Swaps in a minibinder against a sea urchin macrophage migration inhibitory factor homolog

A phenylalanine flanked by two glycines marked one loop of the site on the target, a macrophage migration inhibitory factor homolog from Lytechinus. The binder was a helical protein of 89 residues. Nothing was measured in a lab: all structures were computed, and each effect was called from a prediction.

Target: MPLAIIVTNLPLTSIPPKFCEDLTKLLSVEINVPEKIISVHVNANQLMTRDGTHDPSAYIELYNSTGFGTIDGKRKISRAVLDYAKQSLSIESSRIFILFKQPTGDDIGYEDGLLSDISS

Starting binder: MSEEERVEEIYERFKKDMEAMALLVLGRPDGREFVKSREFKEAMRDFRRALAKAVASGDQMVVNDAIWQAQKRVSKLILAAEERLKARR

The binder met the target mainly through helices 1 and 4. Every swap was made in the binder, and each mutant was built on and compared with the reference, meaning the best design up to that point.

1. The mutant with Phe14 to Val, Gln71 to Asn, Leu79 to Asn and Glu82 to Gln was set against the reference, and its predicted binding was inferior. It could not be placed reliably. The old residues had touched the target's Thr66 (Phe14, Gln71), Ile31 (Gln71), Pro34 (Leu79) and Lys36 (Glu82). Shorter or uncharged replacements may have weakened several contacts at once.

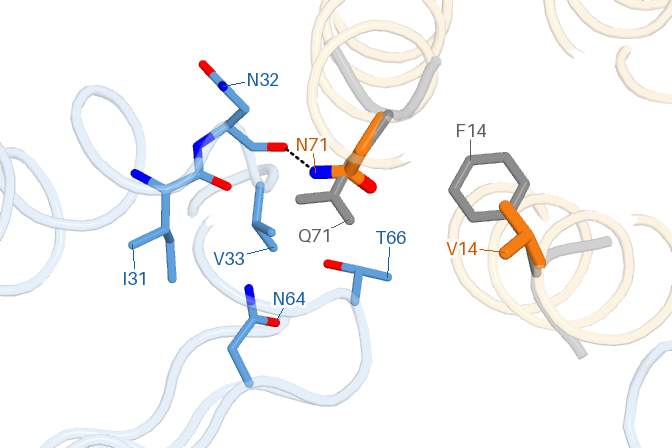
Gln71 to Asn and Phe14 to Val near the target's Ile31 and Thr66, with old side chains gray, new ones orange and target residues blue. These views use one predicted model apiece and draw its polar contacts as dashes; the text counts only contacts that most of the models share.

2. The effect of Gln71 to Arg, Lys72 to Phe, Ser75 to Phe and Leu79 to Met on predicted binding was negative. Arg71 stayed by the target's Thr66 but lacked glutamine's hydrogen bond to the Ile31 backbone. Phe75 traded serine's bond to the target's Asn32 backbone for contact with Val33 and Pro34, while Phe72 and Met79 kept their predecessors' partners. The added nonpolar surface perhaps failed to repay the lost bonds.

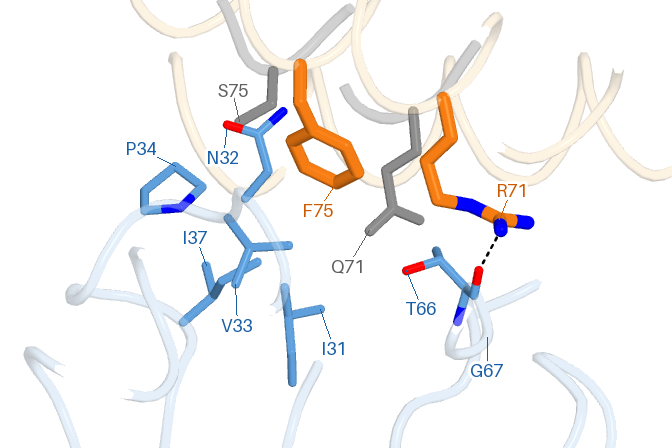
Gln71 to Arg and Ser75 to Phe near the target's Ile31, Asn32, Pro34 and Thr66.

3. With Val25 to Ala, predicted binding stayed put. Alanine still lay against the target's Pro34 and kept the backbone hydrogen bond to Lys36, so valine's extra methyl groups seemed dispensable.

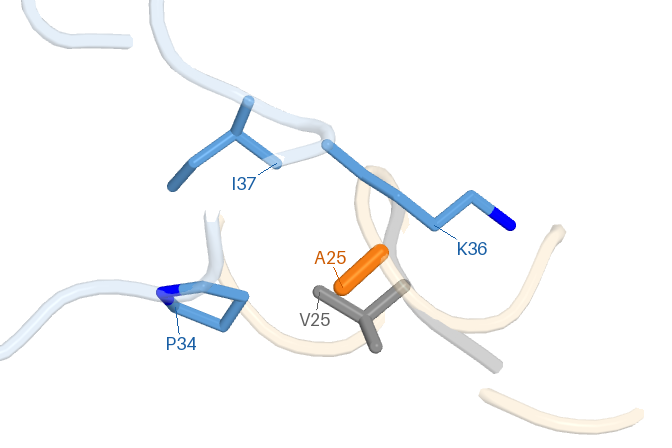
Val25 to Ala beside the target's Pro34 and Lys36.

4. The mutant with Arg13 to Asn, Ala20 to Ile, Arg28 to Asn and Glu82 to Gln was about level with the reference in predicted binding. Salt bridges to the target's Asp106, Glu111 and Lys36 disappeared, while Ile20 extended alanine's contact with the target's Ile118 to Leu115 and Ser116. Either the bridges were worth little or the new packing offset them.

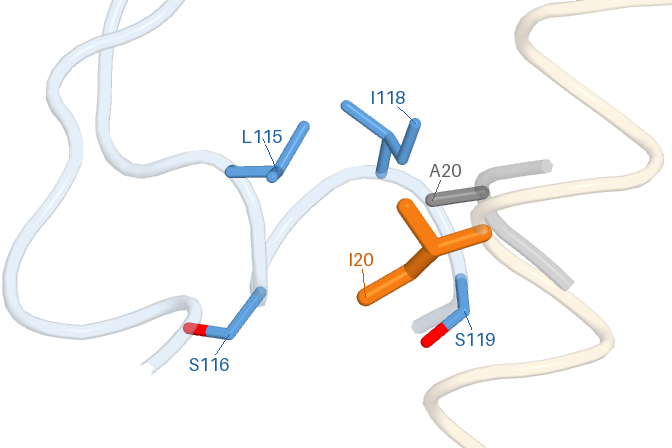
Ala20 to Ile near the target's Leu115, Ser116 and Ile118.

5. Val62 to Ala, Asp65 to Glu, Lys72 to Ala and Glu82 to Asp had a neutral effect on computed binding. Position 62 lay off the interface, and Ala72 still touched the target's Asn32. Glu65 only grazed the target's Thr70, and the shorter Asp82 no longer reached Lys36, again suggesting that this salt bridge mattered little.

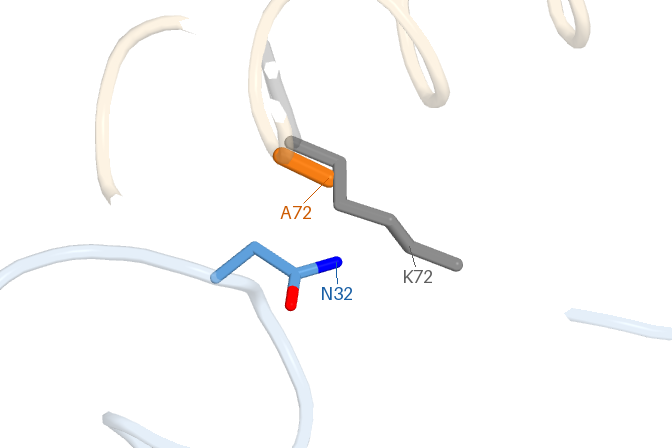
Lys72 to Ala beside the target's Asn32.

6. With Phe14 to Met, Leu23 to Gly, Val25 to Asn and Glu82 to Gly, predicted binding fell sharply. No dependable complex emerged. Leu23 had covered the target's Ile118, and Val25 its Pro34. Removing such nonpolar cover while putting flexible glycines into two helices was a plausible cause.

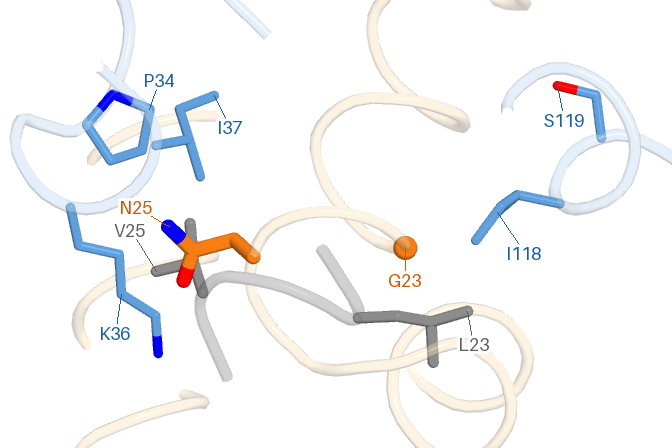
Val25 to Asn and Leu23 to Gly near the target's Pro34, Lys36 and Ile118.

7. The Ser75 to Trp mutant was predicted to bind less well than the reference. Its position on the target became uncertain. Serine had hydrogen-bonded to the backbone of the target's Asn32, and this lone swap, like the phenylalanine in mutant 2, suggested that a large ring fitted poorly so close to the loop.

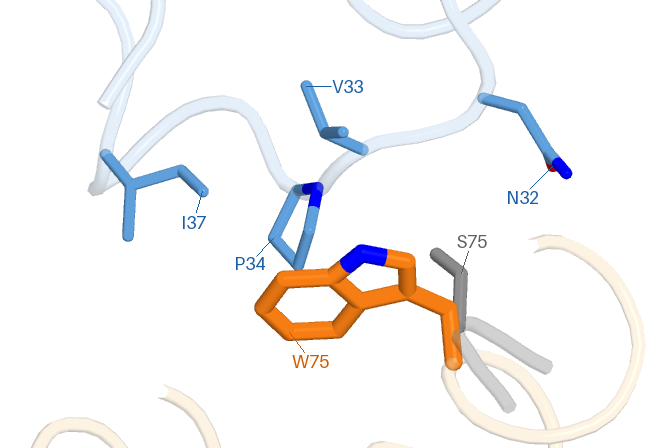
Ser75 to Trp near the target's Asn32, Val33 and Pro34.

8. The effect of Met61 to Glu on predicted binding was strongly positive. Methionine had simply rested against the target's Ile71. Glutamate kept that contact, added Thr70 and hydrogen-bonded to the Ile71 backbone. Because the target's Ile71 began a helix, where backbone NH groups lack partners, the carboxylate probably served as a cap. This mutant became the reference.

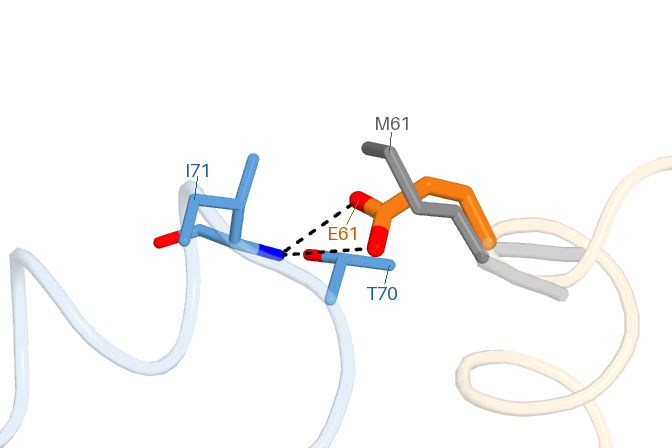
Met61 to Glu beside the target's Thr70 and Ile71.

9. With Lys15 to Ala, Leu23 to Ile, Lys72 to Ala and Ile78 to Val, predicted binding went up. Ile23 kept the target's Ile118 but left Ser119, Ala72 stayed on Asn32, and positions 15 and 78 had no lasting target contact. The binder's Arg13 gained a hydrogen bond to the target's Ser65 backbone, and Arg32 bonded to the backbones of Ile118 and Ser120. These bonds may have helped, though no single swap could be credited. All four swaps entered the reference.

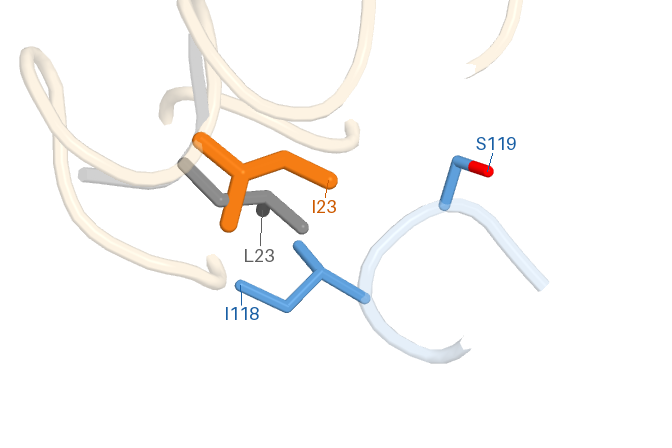
Leu23 to Ile near the target's Ile118 and Ser119.

10. The mutant with Ile23 to Leu, Glu61 to Asn, Asn64 to His and Trp68 to Arg was far inferior in predicted binding. It had no trustworthy placement. Trp68 had nestled against the target's Gly67, Phe68, Gly69, Ile31 and Ile77, a largely nonpolar surface ill suited to arginine. The loss of the Glu61 carboxylate could also have contributed.

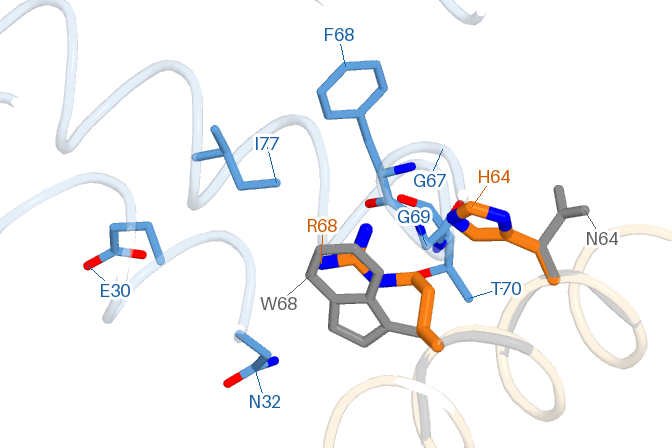
Trp68 to Arg and Asn64 to His, laid onto the reference pose near the target's Gly67, Phe68, Gly69 and Ile77.

11. Arg13 to Ala, Phe14 to Gln, Asp17 to Tyr and Gln71 to Leu had a negative effect on computed binding. Ala13 lost touch with the target, and Gln14 stayed on its Thr66. Tyr17 reached the target's Met1 and Leu115 but gave up aspartate's hydrogen bond to Ser65. Leu71 filled glutamine's place without bonding to the target's Ile31 or Thr66. This polar patch seemed to need more than packing.

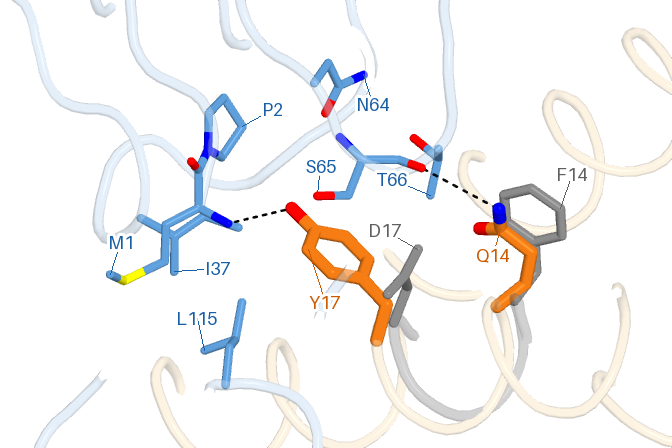
Asp17 to Tyr and Phe14 to Gln near the target's Met1, Ser65, Thr66 and Leu115.

12. With Val25 to Leu, predicted binding went down steeply. Leucine touched the target's Pro34 and Lys36, but the backbone hydrogen bond was gone. The binder's Met21, Leu24 and Gln71 also lost contacts, and its Lys86 came near the like-charged target Lys36. Since alanine had been tolerated, the longer side chain probably wedged the surfaces out of register.

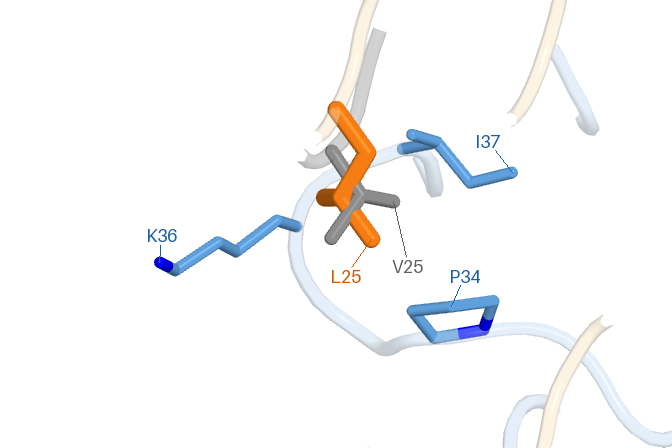
Val25 to Leu beside the target's Pro34, Lys36 and Ile37.

13. The mutant with Asp17 to Pro, Glu61 to Ser, Ile67 to Glu and Gln71 to Asn fell far below the reference in predicted binding. Pro17 lost the hydrogen bond to the target's Ser65 and may have strained helix 1, while Ser61 no longer reached the target's Ile71. Glu67 made no lasting contact. Asn71 preserved the bonds to the target's Ile31 and Thr66, making it a less likely culprit.

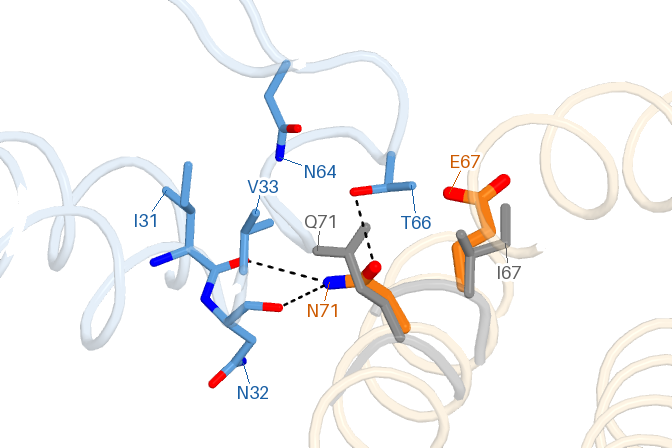
Gln71 to Asn and Ile67 to Glu near the target's Ile31, Asn32 and Thr66.

14. The effect of Arg13 to Glu, Leu24 to Glu, Arg32 to Thr and Ala72 to Gln on predicted binding was strongly negative. Leu24 had sat among the target's Met1, Ile37, Tyr110 and Ile118. Glu24 bonded to Tyr110 but left Met1 and Ile118, and a charge in this hydrophobic hollow was probably costly. Thr32 also lost arginine's bonds to the target's tail, and Glu13 switched from the target's Ser65 to Gly105.

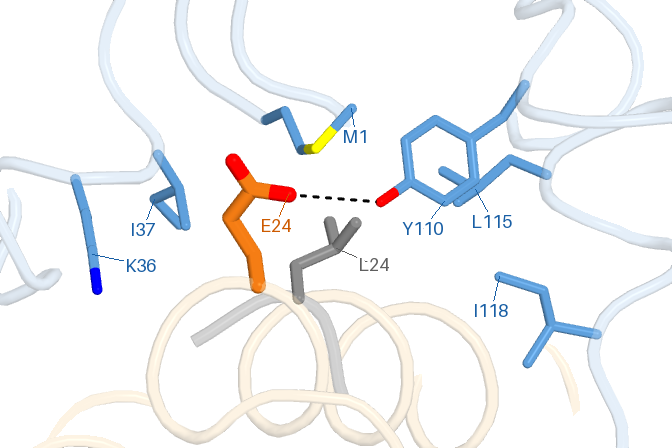
Leu24 to Glu among the target's Met1, Ile37, Tyr110 and Ile118.

15. With Lys16 to Ile, predicted binding held steady. Isoleucine settled against the target's Ser116, which lysine had only brushed. A small polar residue presumably offered it little surface to bury.

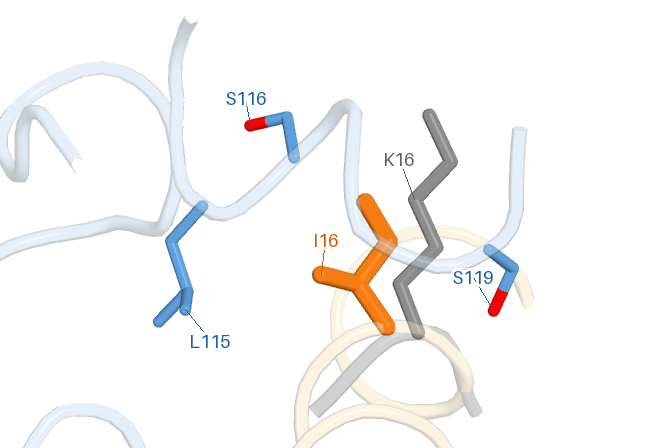
Lys16 to Ile near the target's Ser116 and Ser119.

16. The Leu79 to Met mutant was indistinguishable from the reference in predicted binding. Both side chains lay against the target's Pro34, whose ring apparently accepted either nonpolar partner.

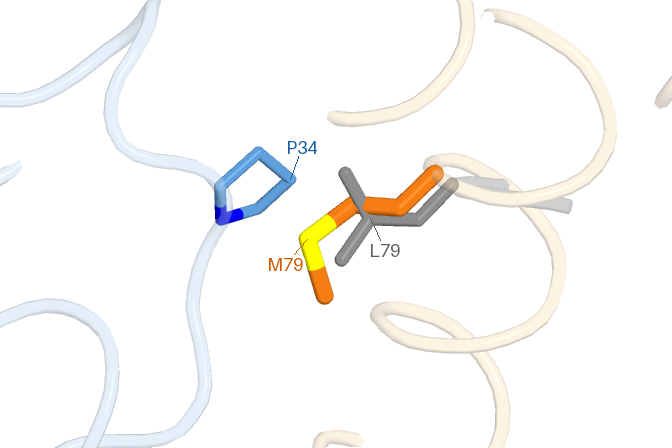
Leu79 to Met beside the target's Pro34.

17. The effect of Arg32 to Lys on computed binding was neutral. Lysine kept the hydrogen bond to the target's Ser120 backbone. The bond to the target's Ile118 passed to the binder's Arg28, which may have compensated.

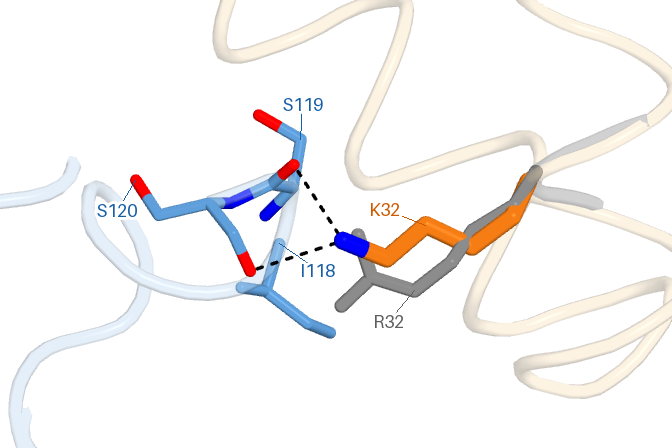
Arg32 to Lys near the target's Ile118 and Ser120.

18. With Phe14 to Asn, Ala20 to Asp, Ile23 to Trp and Glu61 to Ala, predicted binding dropped sharply. The binder could not be located with confidence. Ala20 and Ile23 had both touched the target's Ile118, where a charge and a bulky ring might each fit badly, and Ala61 had no carboxylate for the target's Ile71 backbone.

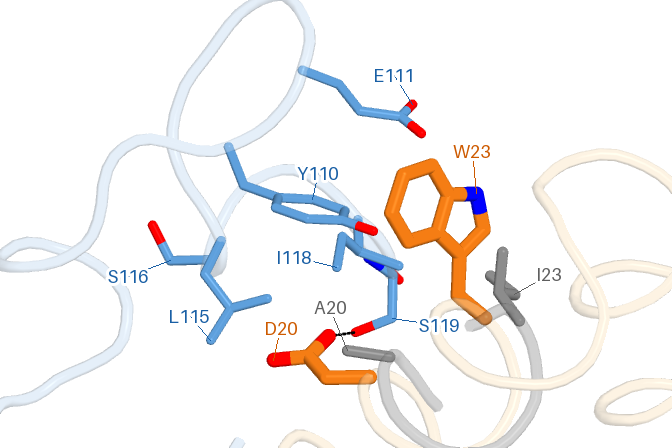
Ala20 to Asp and Ile23 to Trp near the target's Leu115 and Ile118.

19. The mutant with Asp17 to Glu, Arg28 to Lys, Met44 to Leu and Ala50 to Gly was inferior in predicted binding. Glu17 kept the target's Ser65 and Thr66 and added a bond to Gly105, while Lys28 kept the salt bridge to Glu111. The binder's Arg13, however, lost the target's Ser65 and Thr104. The other two swaps, in helix 3 away from the target, may have loosened the fold; the contacts did not settle the cause.

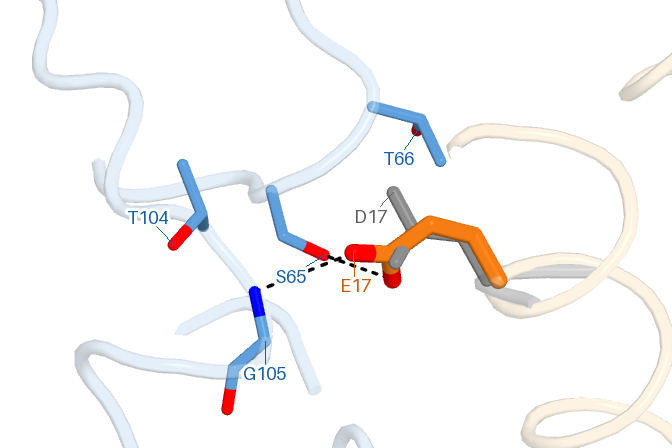
Asp17 to Glu near the target's Ser65, Thr66, Thr104 and Gly105.

The best design was mutant 9, carrying Lys15 to Ala, Leu23 to Ile, Met61 to Glu, Lys72 to Ala and Ile78 to Val. Its modelled interface was confident, and its predicted binding far exceeded that of the start.

Final binder: MSEEERVEEIYERFAKDMEAMAILVLGRPDGREFVKSREFKEAMRDFRRALAKAVASGDQEVVNDAIWQAQARVSKLVLAAEERLKARR

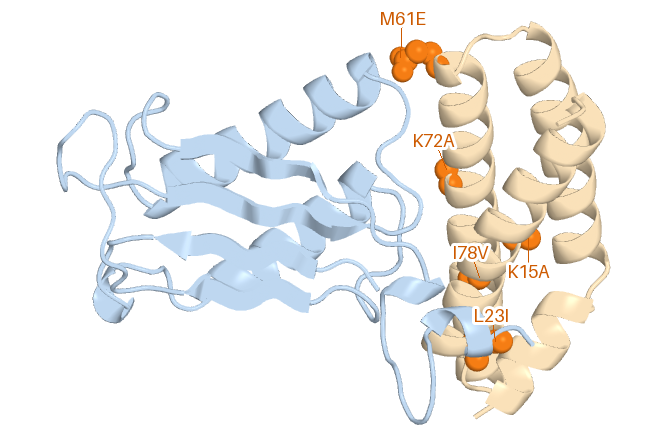
The whole final complex, with the target pale blue, the binder pale orange and the side chains that differ from the start as orange spheres.

The predictions most clearly favored glutamate at binder position 61, facing the backbone of the target's Ile71. Single swaps also favored a small residue at 25, valine or alanine rather than leucine, and serine over tryptophan at 75, both beside the target's loop from Asn32 to Lys36.

Less directly, from combined swaps and modelled contacts, they favored Trp68 against the target's glycine-flanked Phe68, Leu24 in the hollow by Tyr110, and aliphatic residues at 20 and 23 over Ile118. The target's Ile31, Ser65 and Thr66 appeared to want hydrogen-bonding partners, supplied by the binder's Arg13, Asp17 and Gln71. Binder positions 16, 32, 72 and 79 tolerated some change, and the salt bridge from Glu82 seemed optional. The things to avoid were bulk at 25 and 75 and, more tentatively, charge at 20, 24 or 68, loss of the carboxylate at 61, and glycine or proline within the helices.